Antibody variants against a Thermodesulfobacterium UPF0235 protein

A lysine at the end of a strand, just ahead of a short loop, was the most distinctive residue of the site on UPF0235 protein F1847_02835 from Thermodesulfobacterium. In the starting antibody Fv, both chains reached it. Nothing here was measured experimentally, and all structures and binding effects were computed.

Target sequence, possibly a single domain: MVLEVKVHPEKKKDRVLGYKLPNFLEVELRAKPQNNQANEALKQLLSTIFKISEGQIKIIKGKTQPKKLVNLEGLDQSQFEVYIKKFLKKE

Starting design: VH: QVQLVESGPALVKPTQTLTLTCSFSGFSLSSSDDAVSWIRQPPGKALEWLALILVEDYKVYSSSLKTRLTISKDTSKSQVVLTMTNMDPVDTATYYCARVDFRDPPDDFAIDLWGRGTLVTVSS VL: QPVLTQPPSASGTPGQRVTISCSGSSSLDESDAVSWYQQVPGTAPKLLIYGNSNRPSGVPDRFSGSKSATSASLAISGLQSEDEADYYCAAEDSDRLLATVFGGGTKLTVL

Folding the sequences together gives this model.
Amino acid sequence: MVLEVKVHPEKKKDRVLGYKLPNFLEVELRAKPQNNQANEALKQLLSTIFKISEGQIKIIKGKTQPKKLVNLEGLDQSQFEVYIKKFLKKE
Amino acid sequence: QVQLVESGPALVKPTQTLTLTCSFSGFSLSSSDDAVSWIRQPPGKALEWLALILVEDYKVYSSSLKTRLTISKDTSKSQVVLTMTNMDPVDTATYYCARVDFRDPPDDFAIDLWGRGTLVTVSS
Amino acid sequence: QPVLTQPPSASGTPGQRVTISCSGSSSLDESDAVSWYQQVPGTAPKLLIYGNSNRPSGVPDRFSGSKSATSASLAISGLQSEDEADYYCAAEDSDRLLATVFGGGTKLTVL
């Protein structure tokens, strides 16, 4: 499944700010935007949220931009909704 | 050599479904960050974006036309197909397929290669 | 209807500098990149400028682009008769990734 992700780098912690169905996610990351640091932190956060490996996560578009398209291999729409709601309940 | 070529009927009757095929060469949707988009231009009028498709089968449609449009791909044939239902004389236009490049630094969105276009006339 | 506004026409004489504006105060944000396309009558559009100010290989350096906030500009210096064409600005929709927004186009006449 492909997500639209808006990333805010250089923040105090890695967290989810919110989501919109069907496929939008907004996050904060501690990592700096340079040298793929934010992109690696994003993959780690998404791996934690959606219980998939980082190898299943590919940034398709916006590698150097705050607005990104990210492919989550093996995730479908119903799994997206279940995992994101579960993750936000535990914050 | 990188190119795109549109094919389909030159004449369509009102209410019919238009099917256009984009055949491309010199790049592949299965192994690249490229996207294919459809754009139309009524005679003497502005460009109008219609749809886009990625290798991940991610699809984006014009908000005003989305109920009439379907975009699909056949990676093995290097083809993208656009279907537009319920054609009307106002849909008379030159239809273009084009490559969108968004992977090169800077990671900017641009339509870097256009097909020659195909004129579709909708007339009773 | 187009969400990016361009003047419908522009003109100049050979050797002059001409600018074409593209504004979208509600449809462009500060981070959106603008591209420009040249369409000679009877031909397909051609990419002229991408990323606000970058020229693809083969585009003369007399073509330049700039952007500030929600407005963009194409400048053509040393105007030539072959520059007579329609010019379109475009951007990615600020609300929908990969969706393209075109300007209404500007017909440039070389006098």
């Amino acid at each position: 499944m492909v997500l639209e992700v808006k990333v805010h780098p250089e923040k105090k912690k890695d967290r989810v700010l919110g989501y919109k169905l069907p496929n939008f996610l907004e996050v904060e990351l501690r990592a700096k935007p340079q040298n793929n640091q934010a992109n690696e932190a994003l993959k780690q956060l998404l791996s934690t949220i959606f219980k998939i490996s980082e190898g299943q996560i590919k940034i398709i578009k916006g590698k150097t931009q705050p607005k990104k398209l990210v492919n989550l291999e093996g995730l479908d729409q119903s799994q997206f909704e279940v995992y994101i709601k579960k993750f936000l309940k535990k914050e | 050599q990188v190119q795109l070529v549109e094919s389909g009927p030159a004449l369509v009757k009102p209410t019919q479904t238009l099917t256009l095929t984009c055949s491309f060469s010199g790049f592949s949707l299965s192994s690249s960050d490229d996207a294919v988009s459809w754009i139309r231009q009524p005679p003497g009028k502005a460009l109008e974006w219609l749809a886009l498709i990625l290798v991940e089968d991610y699809k984006v449609y014009s908000s005003s036309l989305k109920t009439r449009l379907t975009i699909s791909k056949d990676t093995s044939k290097s083809q993208v197909v656009l279907t537009m239902t319920n054609m009307d004389p106002v849909d008379t236009a030159t239809y273009y397929c084009a490559r969108v490049d968004f992977r090169d630094p800077p990671d900017d969105f641009a339509i870097d290669l256009w097909g020659r276009g195909t004129l579709v006339t909708v007339s009773s | 209807q187009p969400v990016l506004t361009q003047p419908p026409s522009a003109s100049g004489t050979p050797g002059q500098r001409v600018t074409i504006s593209c504004s979208g105060s509600s449809s462009l944000d500060e981070s959106d990149a603008v591209s420009w396309y040249q369409q000679v009558p009877g031909t397909a559009p051609k990419l002229l400028i991408y990323g606000n100010s970058n020229r693809p290989s083969g585009v003369p350096d007399r073509f330049s682009g700039s952007k500030s906030a929600t407005s963009a500009s194409l400048a053509i210096s040393g105007l030539q008769s072959e520059d007579e064409a329609d010019y379109y600005c475009a951007a990615e929709d600020s609300d929908r990734l990969l969706a393209t927004v075109f300007g209404g186009g500007t017909k440039l006449t070389v006098l």

Heavy and light chain residues carry the prefixes H: and L:, target residues carry none, and numbering is sequential along each chain.

That lysine, K61, formed a salt bridge with L:E92 and lay against H:F102 and L:L98. On the neighbouring strand surface, H:F102 touched I60, H:E56 met I60 and N71, and H:Y58 covered V2 and L69 while hydrogen bonding to E4. L:L97 ran along K67, K68 and L69, and L:L98 also reached L69. K67 formed a salt bridge with L:D29 and a backbone hydrogen bond with L:S94. In the target loop, H:D107 hydrogen bonded to the backbone of G62 and K63. This design served as the current lead at the outset.

The variant L:L97->K/L:L98->W scored far below the starting design. Both CDR-L3 leucines had rested on L69 and nearby lysines, and no reliable bound arrangement was found without them. A positive charge beside K67 and K68 may have been repelled, or the tryptophan may have been too bulky between K61 and L69, but the two effects were not separated.

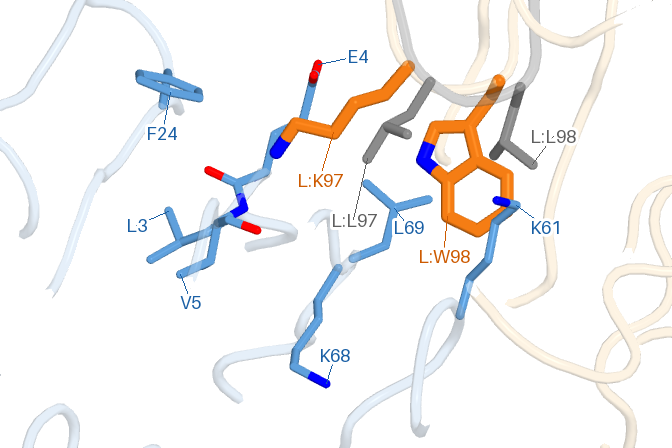
L:L97->K/L:L98->W overlaid on the starting pose near K61, K68 and L69, with old side chains gray, new ones orange and target residues blue. Dashes in these pictures mark polar contacts in a single prediction; the description keeps to bonds found in a majority of the models.

H:P105->D was predicted to impair binding severely. This CDR-H3 proline had made no consistent contact with the target, yet the aspartate variant gave no dependable complex. Lost contacts could not explain this. Because proline restricts the backbone, it may have held the loop in shape for its neighbours.

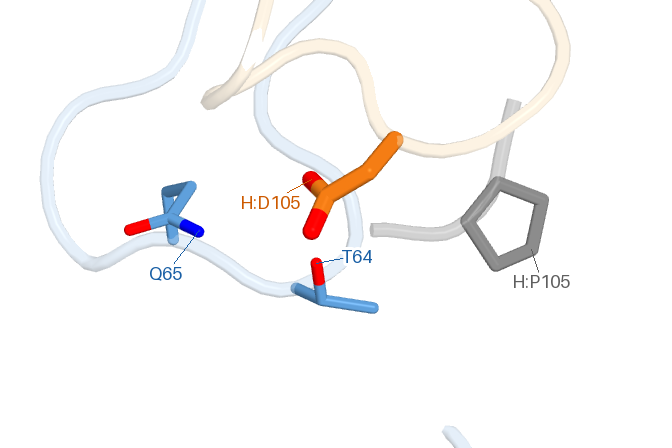
H:P105->D overlaid on the starting pose, with T64 and Q65.

H:S32->T/H:E56->G/L:L97->M/L:A99->V came out ahead in the prediction and became the current lead. Where the CDR-H1 serine had made no lasting contact, H:T32 hydrogen bonded to K58 and nestled against K58, I60 and N71, taking over the surface that H:E56 gave up. Threonine, with both a hydroxyl and a methyl group, plausibly suited this mixed polar and nonpolar patch. L:M97 kept K68 and L69 and exchanged K67 for K61, while L:V99 stayed clear of the target. H:F109 also reached K61, and the L:S94 hydrogen bond disappeared. No single mutation could be credited.

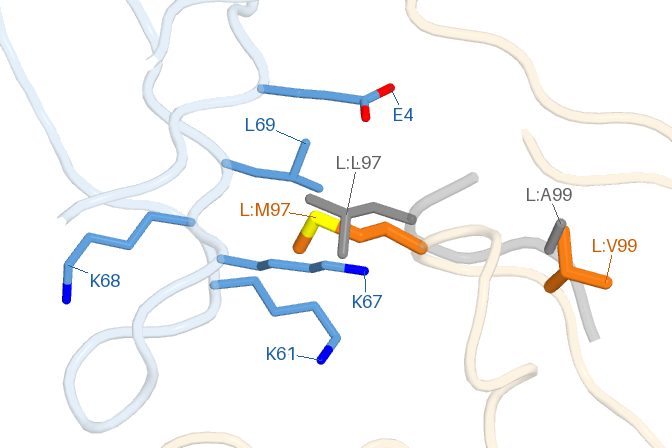
L:L97->M/L:A99->V, with E4, K61, K67, K68 and L69.

H:D33->E/H:L54->A/H:V55->T/H:Y58->F underperformed the current lead in silico. H:D33 had formed a salt bridge with K58, whereas the longer glutamate only grazed I60. H:F58 still covered V2 and L69 and added N23, but it lacked the hydroxyl that had bonded to E4. H:L54 and H:V55 had been marginal contacts, and their replacements added nothing. H:T32 and H:D107 also lost some of their hold. New backbone hydrogen bonds from L:S94 and L:D95 to K67 apparently did not compensate for these losses.

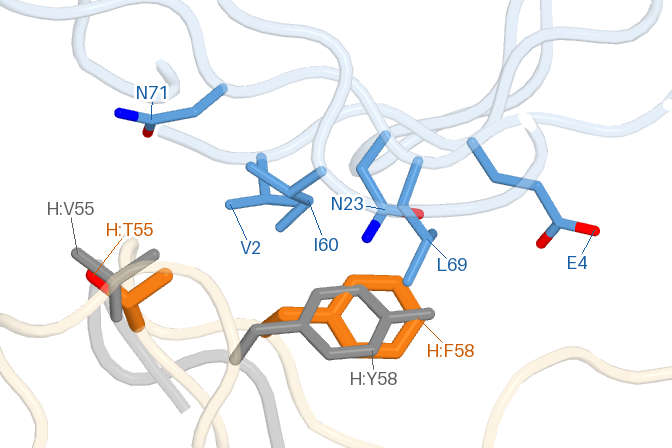
H:Y58->F/H:V55->T, with V2, E4, I60, L69 and N71.

H:L54->N/H:Y58->D/H:F109->Y/L:S94->T fell far behind in the prediction. No trustworthy pose remained for comparing contacts. H:L54 and L:S94 had only brushed the target, and H:F109 had leaned on K61. H:Y58 had been the most engaged of the four, making its replacement the likeliest cause, although this variant alone could not establish that.

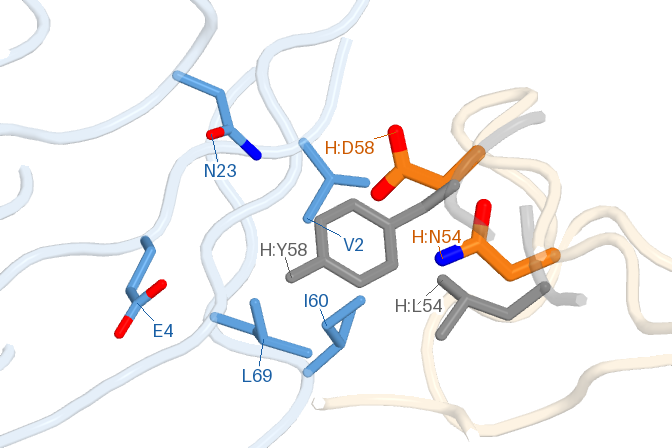
H:Y58->D/H:L54->N, with V2, E4, I60 and L69.

H:R103->Y/L:S94->P scored above the current lead and replaced it. Neither arginine nor tyrosine at H:103 made steady contact, but the adjacent H:D104 gained a salt bridge with K63. Removing a positive charge may have freed that aspartate or eased the approach to the lysine-rich site. L:P94 made a backbone hydrogen bond to K67, which the serine had only skimmed, while L:M97 moved off K61. Either mutation could have supplied the gain.

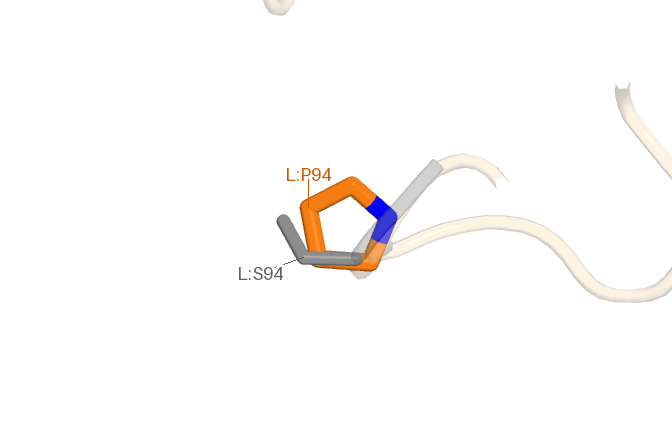
L:S94->P, with no target residue close enough to be drawn.

H:Y58->D on its own was expected to hurt binding badly. The CDR-H2 tyrosine had spread over V2, E4 and L69 and hydrogen bonded to E4, and with aspartate no credible complex emerged. A short carboxylate probably could not cover the nonpolar side chains and would have faced the like charge of E4. This mutation was therefore enough to account for the earlier four-mutation variant that contained it.

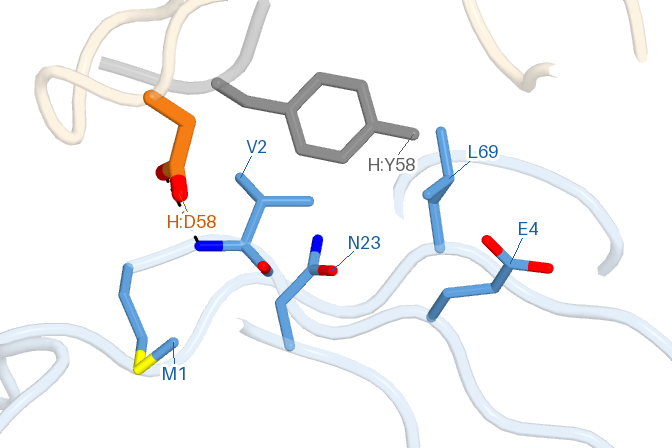
H:Y58->D, with V2, E4, N23 and L69.

H:D104->G/L:D95->S came out behind the current lead in the prediction. Glycine abolished the salt bridge from H:104 to K63, whereas L:95 stayed at the fringe of K67 with either side chain. The L:P94 hydrogen bond and the contact of L:M97 with E4 also vanished. The missing salt bridge was the most direct explanation, though removing two acids near lysines may have mattered more generally.

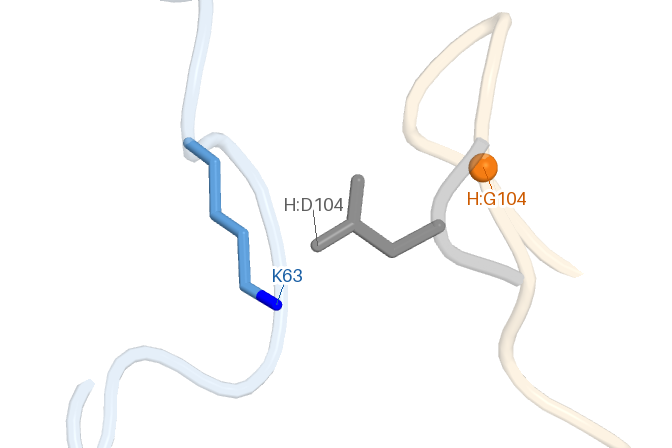
H:D104->G, with K63.

H:F109->A scored about level with the current lead and was not retained. Alanine still touched K61, as the phenylalanine had. The aromatic ring at this CDR-H3 position thus appeared to add little, and a small nonpolar side chain seemed sufficient.

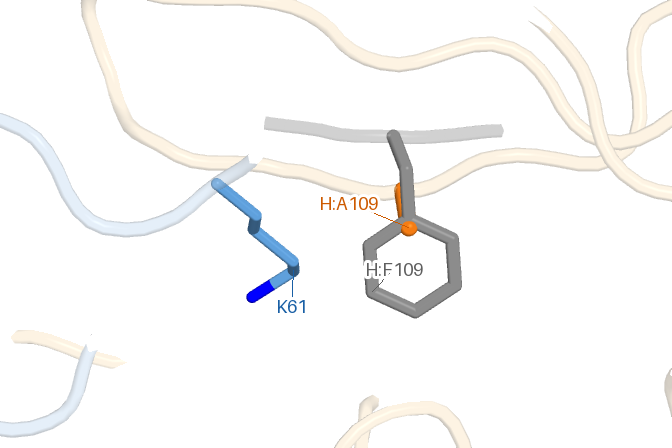
H:F109->A, with K61.

L:M97->N was predicted to impair binding. Methionine had by then stretched across E4, K67, K68 and L69, but asparagine reached only L69. H:F102 also lost K61, and L:P94 lost its hydrogen bond. Lysine and glutamate have hydrocarbon stems beneath their charged tips, and a short polar amide was probably a poor partner for that surface.

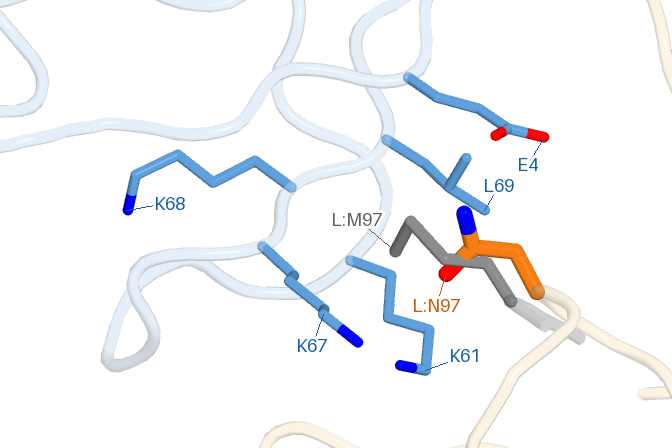
L:M97->N, with E4, K67, K68 and L69.

H:V55->I/L:M97->L left the predicted binding essentially unchanged, and the current lead was kept. H:I55 remained on the edge of V2 and N71, like the valine. L:L97 kept only the contact with E4, with no evident penalty. Set beside the asparagine result, this suggested that nonpolar character at L:97 mattered more than the particular residues it touched.

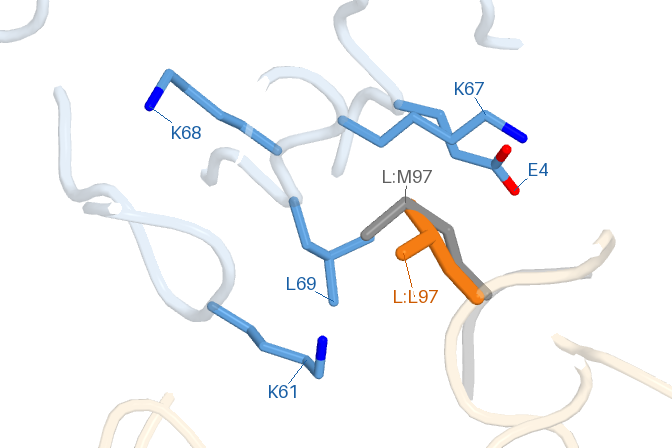
L:M97->L, with E4, K67, K68 and L69.

H:F102->M/L:P94->F underperformed by a wide margin in silico. The H:F102 ring had lain against I60 and K61, which methionine scarcely reached. L:F94 lost the backbone hydrogen bond to K67 and found no other partner. H:D107 also slipped from G62 and lost its hydrogen bonds to the backbone of K63 and T64. The ring may have helped seat CDR-H3 as a whole, but the light chain mutation could have shared the blame.

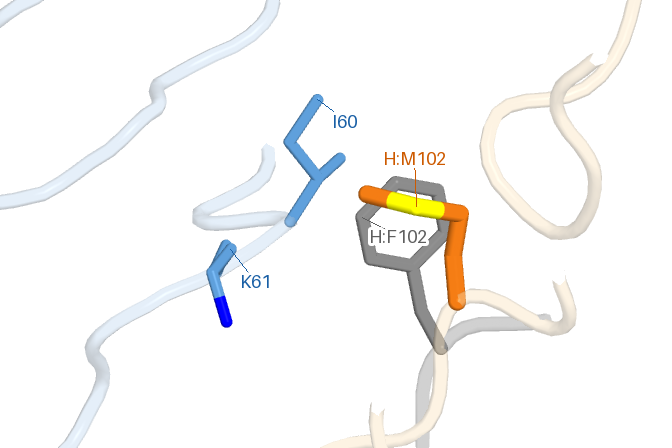
H:F102->M, with I60 and K61.

H:Y58->L scored below the current lead. Leucine retained V2 but gave up L69 and all contact with E4, including the hydrogen bond. The penalty was milder than with aspartate, which suggested that a nonpolar side chain did part of the job, while the full interaction needed the reach and hydroxyl of tyrosine.

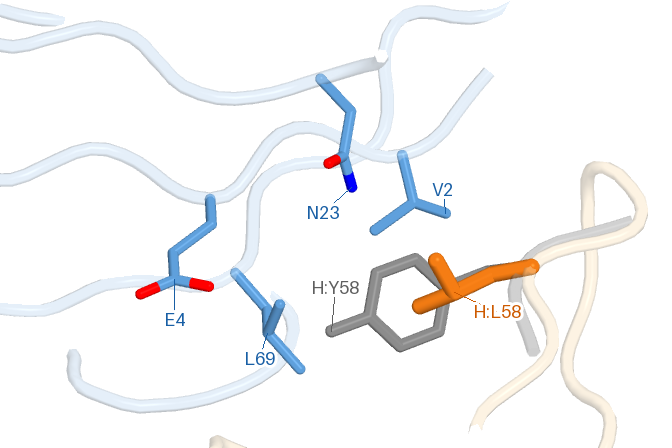
H:Y58->L, with V2, E4 and L69.

H:D101->R was predicted to improve binding greatly and became the current lead. Neither residue at this CDR-H3 position made stable contact with the target, and the L:P94 hydrogen bond to K67 was lost, so the contacts did not explain the gain. Nor did simple charge matching, since the site was already rich in lysine. An indirect effect on the conformation of the loop was possible.

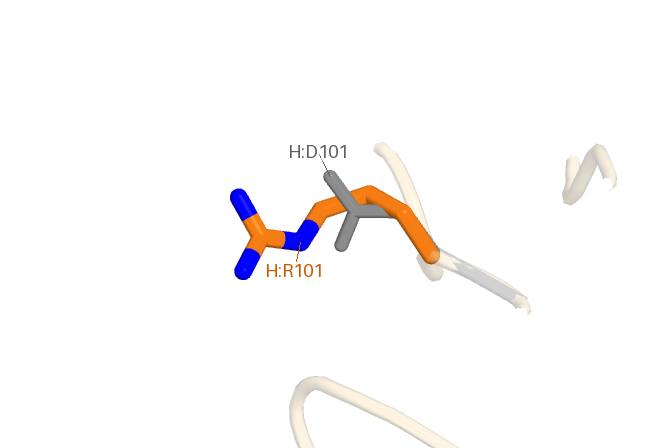
H:D101->R, with no target residue close enough to be drawn.

H:D104->E/H:I111->F was expected to hurt binding. Glutamate preserved both the salt bridge and the close contact with K63, and H:111 stayed off the target before and after. The only loss was the packing of H:D107 against K63, which explained little by itself. Either the longer acid or the bulkier residue at the loop base may have shifted CDR-H3.

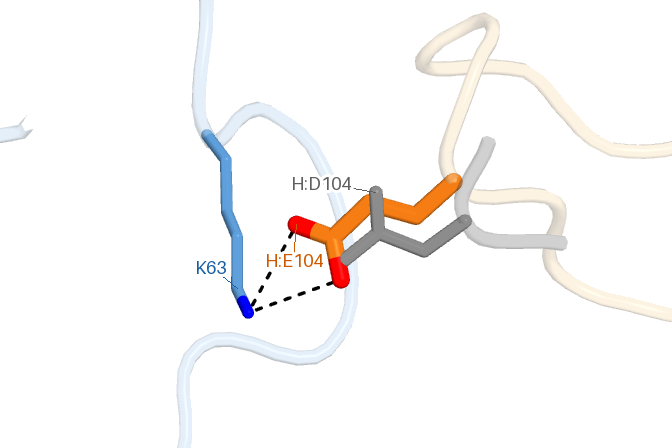
H:D104->E, with K63.

H:T32->H/H:V55->F/H:G56->F/L:E92->I scored far below the current lead. H:H32 stayed against K58 and I60 but hydrogen bonded to N71 instead of K58. H:F55 left the target, while H:F56 settled on V2 and N71, where the glycine had only been near M1. H:Y58 lost E4 and L69, perhaps crowded by the new rings. L:I92 still touched K61 but could not pair with its charge. Backbone hydrogen bonds gained from L:P94 to K67 and from L:M97 to E4 evidently did not offset these changes.

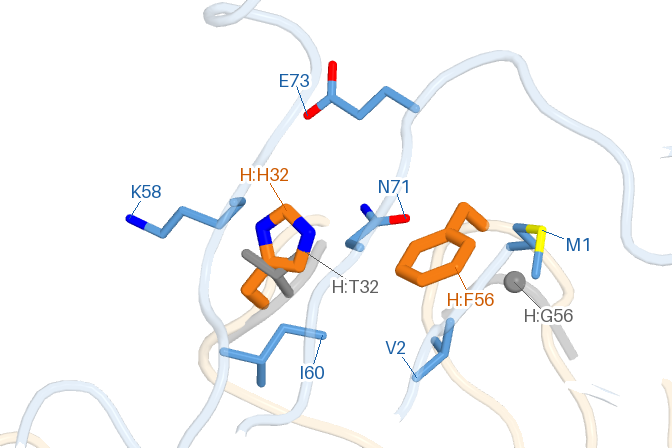
H:T32->H/H:G56->F, with V2, K58, I60 and N71.

The best design overall was the lead established by H:D101->R. It carried H:S32->T/H:E56->G/H:D101->R/H:R103->Y/L:S94->P/L:L97->M/L:A99->V and came out far ahead of the starting design in the prediction, with a confidently modelled interface.

Final design: VH: QVQLVESGPALVKPTQTLTLTCSFSGFSLSSTDDAVSWIRQPPGKALEWLALILVGDYKVYSSSLKTRLTISKDTSKSQVVLTMTNMDPVDTATYYCARVRFYDPPDDFAIDLWGRGTLVTVSS VL: QPVLTQPPSASGTPGQRVTISCSGSSSLDESDAVSWYQQVPGTAPKLLIYGNSNRPSGVPDRFSGSKSATSASLAISGLQSEDEADYYCAAEDPDRMLVTVFGGGTKLTVL

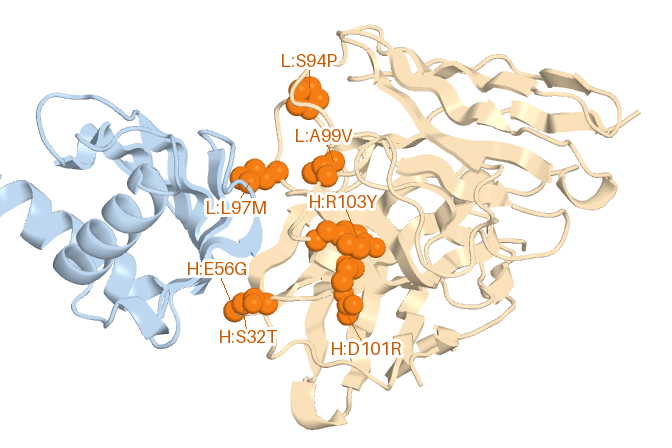
The whole final complex, with the target pale blue, the binder pale orange and side chains that differ from the start as orange spheres.

Taken together, the predictions favored a binder that covered the nonpolar strand surface and met the surrounding lysines with acids. The clearest preference was for tyrosine at H:58, over V2 and L69 and bonded to E4. Methionine or leucine suited L:97. The best design also kept H:F102 on I60 and K61, H:T32 among K58, I60 and N71, and L:L98 on K61 and L69, although these were changed only in combination. The same caveat applied to the acids, with H:D33 paired to K58, L:E92 to K61 and H:D104 to K63. H:D107, which was never varied, hydrogen bonded to the backbone from G62 to T64.

Away from direct contact, the predictions favored arginine over aspartate at H:101 and proline over aspartate at H:105, while H:109 tolerated alanine. They argued against an acid or a leucine at H:58 and a short polar side chain at L:97. Less conclusively, they also disfavored removing the lysine-pairing acids or crowding H:55, H:56 and L:98 with large rings.